The binder covered a mixed surface on a gammaproteobacterial molybdopterin synthase sulfur carrier subunit: strands bearing aromatic and aliphatic side chains, a largely polar loop, and the C-terminal tail.

Target sequence: MIKVLFFAQTRELVGVDSVTVETDQITAEVLRQQLCGKGEQWAQALQSGKLLVAVNQDMVKMDTVLKSGDEVAFFPPVTGG

Starting minibinder, 71 residues: SPESRAEAEAVRQRKLANIEEKMAEKRARIEELRAEGAGAEEEIAELQRDIEGQEILYAQLREMPVEKIFQ

The two are predicted to dock like this:
């Protein structure tokens, strides 16, 4: 089980604060792509461009492998352009 | 319940402290790299971007309603 948190504009677009995904040993990028498949608002909120990702409160790269029990956060850079 | 809210708040505070600790480690690494001289600008910039992202995450987690921390 992986818990995914959404904040700010991302949360507003997807309409939920979190989802739980029953998977492991996939990358954050694969997870992002799977969540994008849930609908147009998901794909818009989770566009790969400048989206940031954190795992267990630390910034990681999208190619980071996820494990069961991980907490993943996707969010846009609010101060970086 | 008040007890469940207290537990959720304790979880938030542990996550905020973890973020602060990780940012402090990155700031220390930046200072170490600056002392080593040229050739580290890309690594320093990456650490700075990570700190910026963690500042965003910190603010978002701090402002989250307590009811949502356990969802």
């Amino acid at each position: 089980m992986i818990k995914v948190l959404f904040f700010a504009q991302t949360r507003e677009l997807v309409g939920v604060d979190s989802v739980t995904v029953e998977t492991d040993q996939i990358t954050a990028e694969v997870l992002r792509q799977q969540l994008c498949g849930k609908g147009e608002q998901w794909a818009q909120a989770l566009q790969s461009g400048k989206l940031l990702v954190a795992v267990n409160q630390d910034m990681v790269k999208m190619d980071t492998v996820l494990k069961s029990g991980d907490e993943v956060a996707f969010f846009p850079p609010v101060t970086g352009g | 319940s008040p007890e469940s809210r207290a537990e959720a708040e304790a979880v938030r505070q542990r996550k905020l402290a973890n973020i602060e600790e990780k940012m402090a480690e990155k700031r220390a690494r930046i200072e170490e790299l600056r002392a080593e001289g040229a050739g580290a600008e890309e690594e320093i910039a990456e650490l700075q971007r990570d700190i910026e992202g963690q500042e965003i995450l910190y603010a978002q987690l701090r402002e989250m309603p307590v009811e949502k921390i356990f969802q």

Binder helix 1 lay against target Q57 and D58 and reached target E71, while helix 2 covered target M59, F7 and F75. All structures and outcomes here are computed predictions, and none was checked by experiment. Target residues are labelled as such; the rest belong to the binder. Each mutant was built on the best design so far, the incumbent.

## Mutant 1: N18M/I19E/K22R/D50E

The binding outlook for N18M/I19E/K22R/D50E was predicted to be strongly negative. N18 had hydrogen-bonded to target Q57, while I19, K22 and D50 had rested against target Q57, D58 and M59, respectively. The mutant could not be placed reliably, so the damage could not be traced to one mutation.

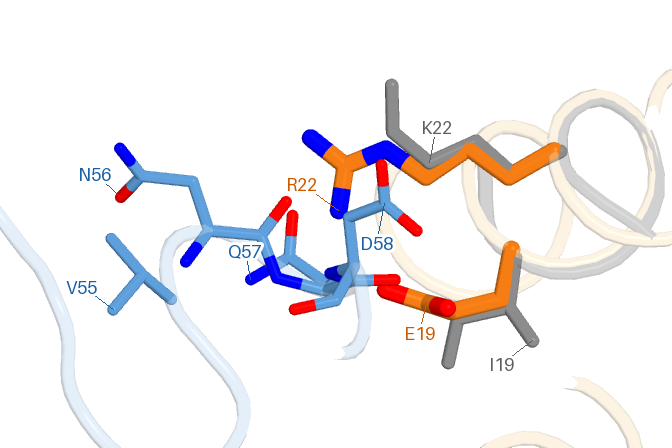
K22R and I19E overlaid on the earlier pose near target Q57 and D58, with old side chains gray, new ones orange and target residues blue. Each close-up shows one of several predicted models, with close polar atoms joined by dashes; the text follows the consensus of the predictions, so the two can differ.

## Mutant 2: K15S/D50F

K15S/D50F left the design a far weaker predicted binder, with no dependable binding mode. K15 had leaned on target Q57 and formed a salt bridge with target E71, which a short, neutral serine cannot do. Phenylalanine beside target M59 may also have hurt.

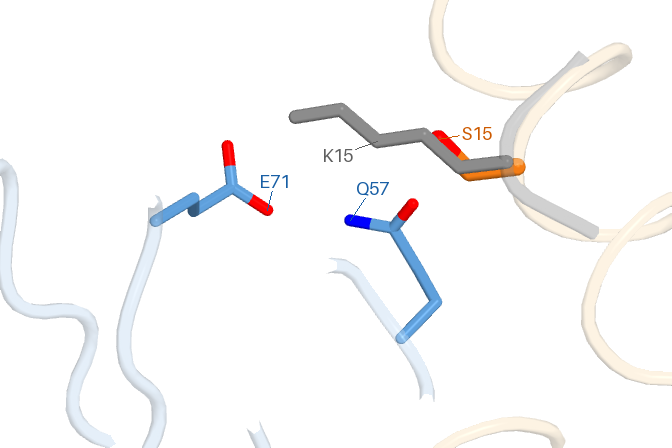
K15S on the earlier pose, with target Q57 and E71.

## Mutant 3: F70Y

F70Y was roughly binding-neutral in the model and was not kept. F70, in the binder's tail, had only grazed target K3. Tyrosine made fuller contact with that lysine, apparently to little benefit.

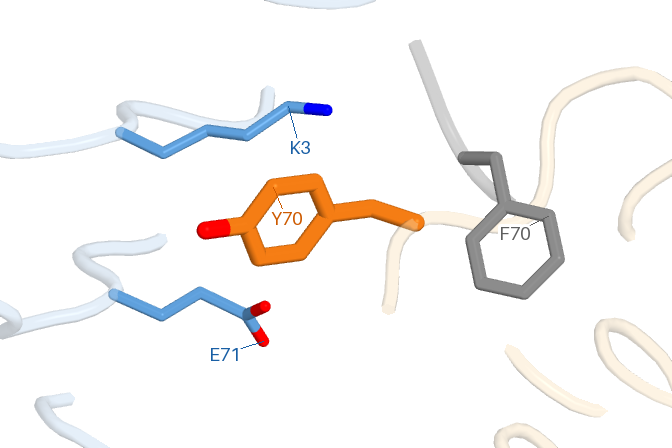
F70Y beside target K3 and E71.

## Mutant 4: K22N

The binder bearing K22N was expected to stick far worse than the incumbent. K22 had lain against target D58, and this change alone left the placement uncertain. A long, positive side chain probably suited that acidic residue better than a short, neutral amide.

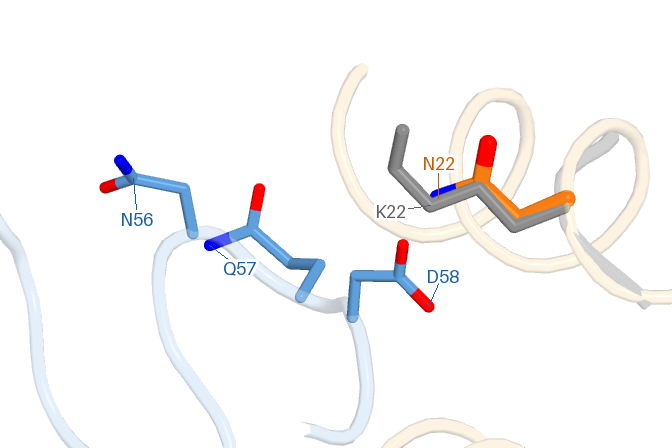
K22N on the earlier pose, with target N56, Q57 and D58.

## Mutant 5: F70V

Assessed for target binding, F70V was predicted to hold more strongly, and it became the incumbent. Where phenylalanine had merely brushed target K3, valine settled against both target K3 and L5. Its compact, branched shape may have fitted this strand better than either aromatic ring.

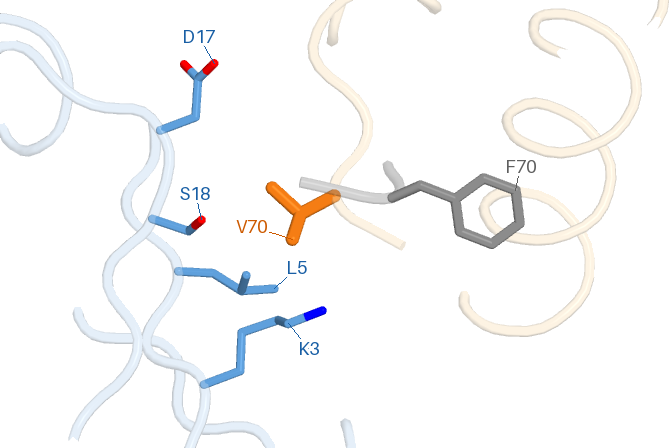
F70V with target K3, L5, D17 and S18.

## Mutant 6: I56F/K68D

With I56F/K68D, modelled binding got much worse. Residue 56 kept target F75 but traded target P77 for V78. K68 had formed a salt bridge with target D17, whereas aspartate put two negative charges together. That repulsion was a plausible cause, though it was not isolated.

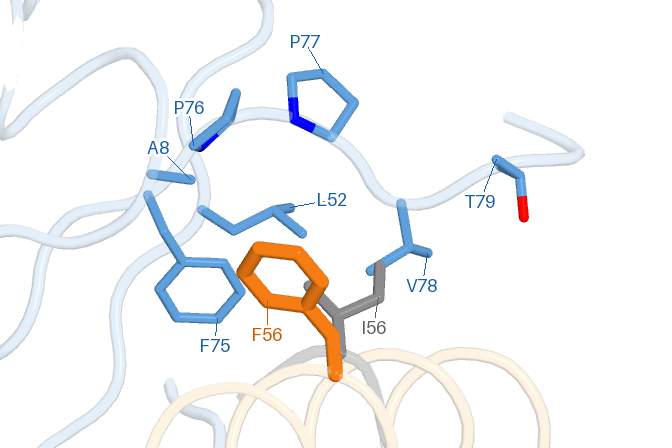
I56F near target F75, P77 and V78.

## Mutant 7: N18R/Q54L

The predicted outlook for N18R/Q54L was positive, and both mutations were carried forward. In the incumbent, N18 had hydrogen-bonded to target Q57 and the backbone of target N56, and Q54 to target D58 and the backbone of target Q57. These bonds gave way to packing: R18 against target Q57, and L54 against target D58 and M59. Leucine may have been a better neighbour for the methionine, since buried polar groups must pay to shed water, but neither mutation was tried alone.

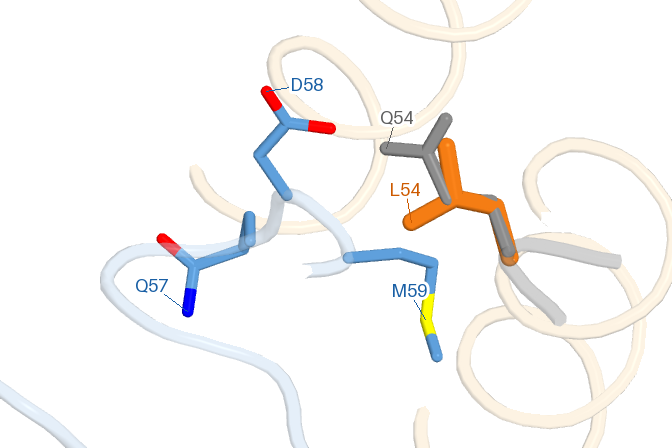
Q54L with target Q57, D58 and M59.

## Mutant 8: R18Q/G53M/L54G/V70H

R18Q/G53M/L54G/V70H made for a much weaker binder in the model, with no trustworthy pose. It replaced the residues touching target Q57 (R18), target D58 and M59 (L54), and target K3, L5 and S18 (V70), and added bulk at G53. Glycine at 54 could have cost both packing and helix stability.

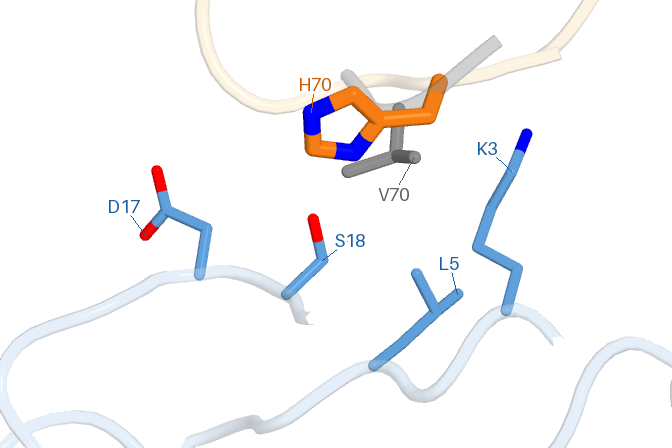
V70H on the earlier pose, with target K3, L5 and S18.

## Mutant 9: R18Q/D50Y/L57M/L61N

R18Q/D50Y/L57M/L61N was a large loss for predicted binding. L57 had sat against target F7 and F75, with L61 skimming the former; R18 and D50 had met target Q57 and M59. Polar asparagine might have suited the aromatic patch poorly, but the new contacts were too uncertain to tell.

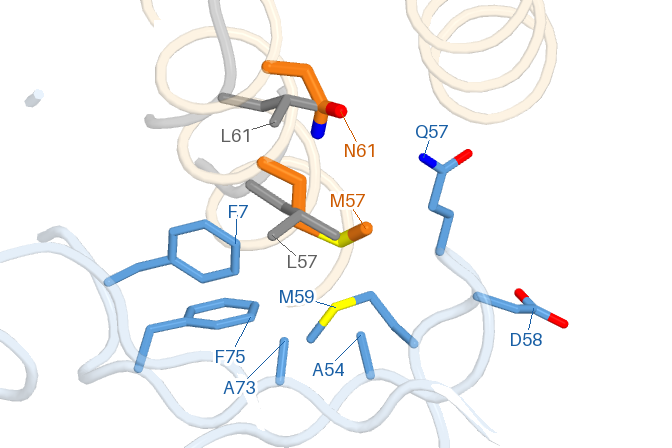
L57M and L61N with target F7, A54, A73 and F75.

## Mutant 10: K15Q/I19V/K22E/Q60N

The binder carrying K15Q/I19V/K22E/Q60N was predicted to stick far less well than the incumbent, and its position was unresolved. It lost the charge paired with target E71, shortened the residue against target Q57, and put an acid where lysine had met target D58. Asparagine may also have been too short to keep Q60's hydrogen bond to the backbone of target A8.

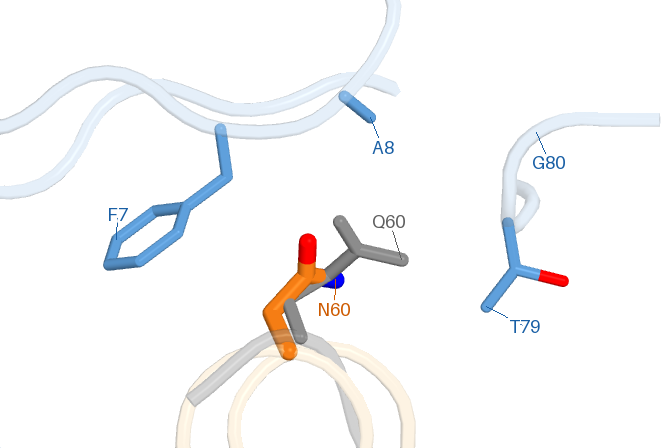
Q60N on the earlier pose, with target F7, A8 and T79.

## Mutant 11: L54Y

As for L54Y, it was computed to bind much less strongly than the incumbent. Tyrosine still touched target D58 and M59 and added a hydrogen bond to the latter's backbone. Elsewhere, R18 and K22 replaced K26 as salt-bridge partners of target D58, and L57 reached target A54, while R18 left target Q57 and D50 left target M59. The larger ring may have forced a poorer overall fit, though these mixed changes did not clearly explain the loss.

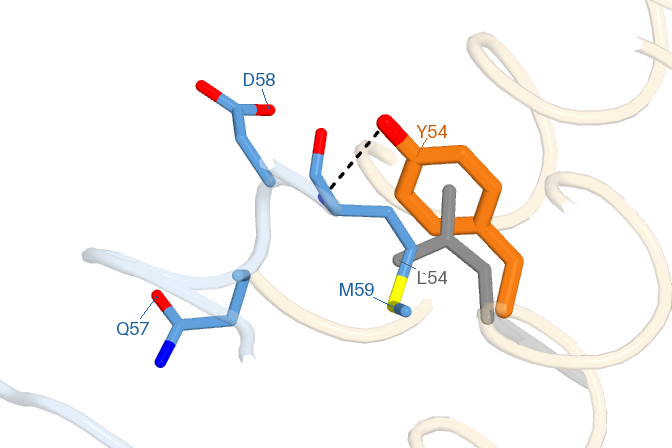
L54Y with target Q57, D58 and M59.

## Mutant 12: K15L

When it came to K15L, predicted binding fell sharply, and no reliable pose emerged. Leucine could offer carbon to target Q57 but no charge to target E71. As a lone mutation, it gave the clearest suggestion that this salt bridge anchored helix 1.

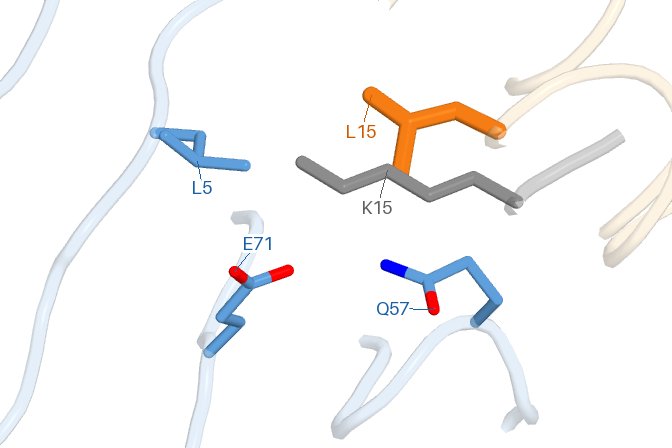
K15L near target L5, Q57 and E71.

## Mutant 13: K15H/R18W/E46R/A59H

For K15H/R18W/E46R/A59H, the computed outlook was very poor, as was confidence in the pose. Mostly neutral histidine replaced the lysine paired with target E71, and arginine reversed the charge paired with target K61, so both salt bridges were probably compromised. Tryptophan added bulk where R18 had met target Q57; A59 had made no lasting contact.

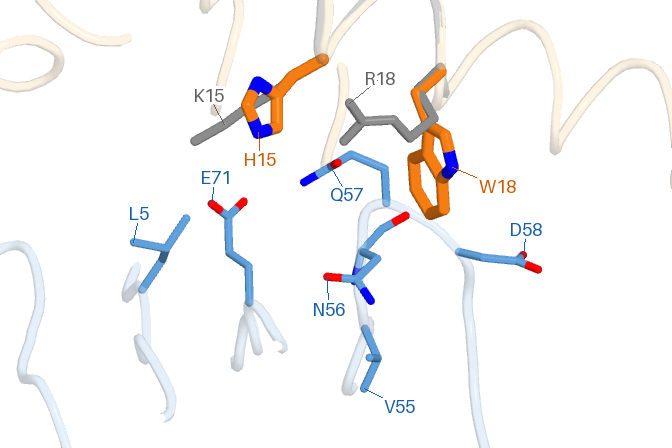
K15H and R18W on the earlier pose, with target Q57, D58 and E71.

## Mutant 14: G53A/L54V/Q60I/Q71F

G53A/L54V/Q60I/Q71F left the binder far weaker by prediction. A53 gained packing against target L52 and M59, but V54 lost target D58. I60 touched target F7 and F75 while giving up target A8. F71 kept the backbone hydrogen bond to target K3, although V70 slipped off that residue. The losses presumably outweighed the new hydrophobic contacts.

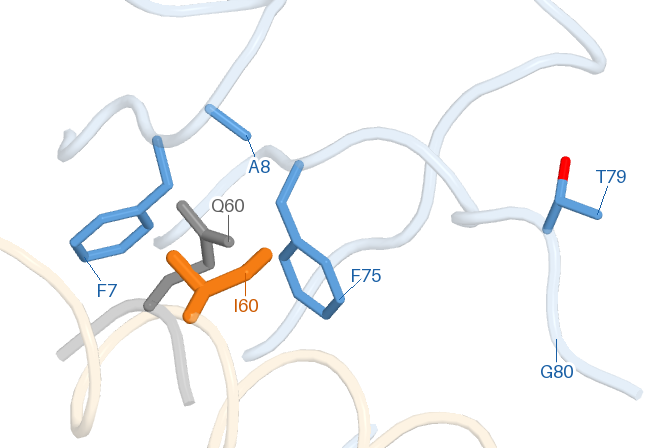
Q60I with target F7, A8 and F75.

## Mutant 15: K15Q/G53L

K15Q/G53L was a heavy loss for modelled binding and gave no credible placement. Glutamine again removed the charge facing target E71. G53 had only just reached target L52, M59 and F75, so leucine might have crowded them, but losing K15 could have been enough.

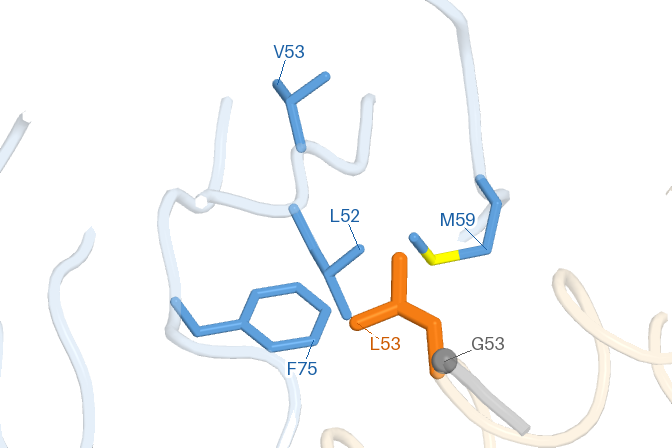
G53L on the earlier pose, with target L52, M59 and F75.

## Mutant 16: K26D/E46D/I56E/L61I

The binder with K26D/E46D/I56E/L61I was expected to stick much worse than the incumbent. Residues 26 and 46 lost their salt bridges to target D58 and K61, the latter despite keeping its charge. E56 set an acid against hydrophobic target F75 and V78 and lost target P77, while I61 stayed marginal. V70 also lost its contacts. A new salt bridge from K22 to target D58 and contact between L57 and target Q57 evidently did not compensate.

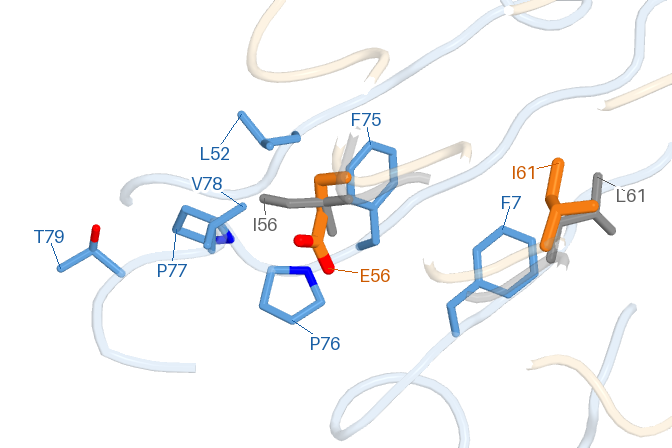
I56E and L61I with target F7, F75, P77 and V78.

## Mutant 17: R5E/I19M/L57Y/Q60L

Judged on target binding, R5E/I19M/L57Y/Q60L was predicted to be stronger than the incumbent and replaced it. Y57 kept target F7 and F75 and added target A54 and A73, whose small side chains probably left room for a ring. L60 stayed on target F7 and traded the hydrogen bond to target A8 for contact with target F75 and T79. M19 still met target Q57, and residue 5 remained off the interface. Fuller coverage of the hydrophobic patch was a likely explanation, but no mutation was isolated.

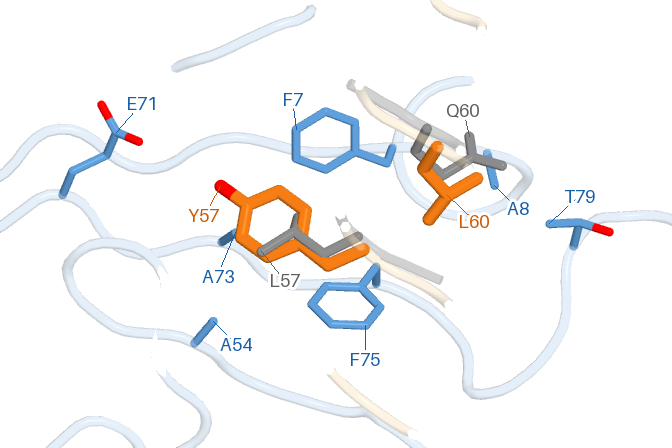
L57Y and Q60L with target F7, A54, A73, F75 and T79.

## What the target favored

The best design was mutant 17, carrying R5E/N18R/I19M/Q54L/L57Y/Q60L/F70V. It was predicted to bind far better than the start, with a confidently modelled interface.

Final sequence: SPESEAEAEAVRQRKLARMEEKMAEKRARIEELRAEGAGAEEEIAELQRDIEGLEIYYALLREMPVEKIVQ

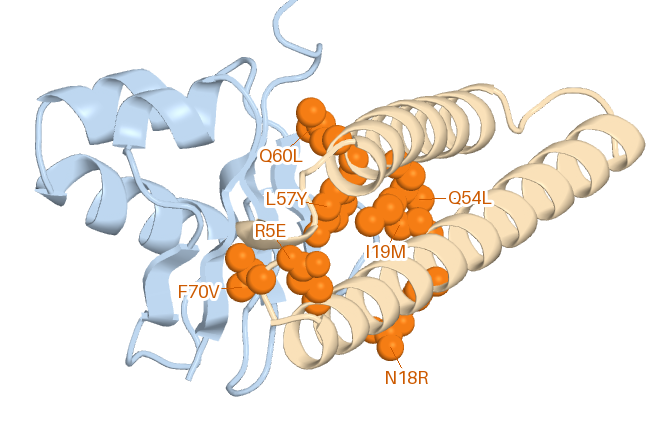
The final complex, with the target pale blue, the binder pale orange and side chains that differ from the start as orange spheres.

On the polar side, the predictions favored long, complementary charges: K15 for target E71, K22 and K26 for target D58, and E46 for target K61, with R18 and M19 lying against target Q57. Single mutations supported K15 and K22 most directly.

Along helix 2 they favored L54 at target M59 and I56, Y57 and L60 over the patch around target F7 and F75, though mostly on evidence from combined mutations. In the tail, compact V70 suited target K3 and L5 better than an aromatic did. They disfavored removing the charge at 15 or 22 and putting tyrosine at 54, as well as combinations that set like charges together or an acid on the hydrophobic patch.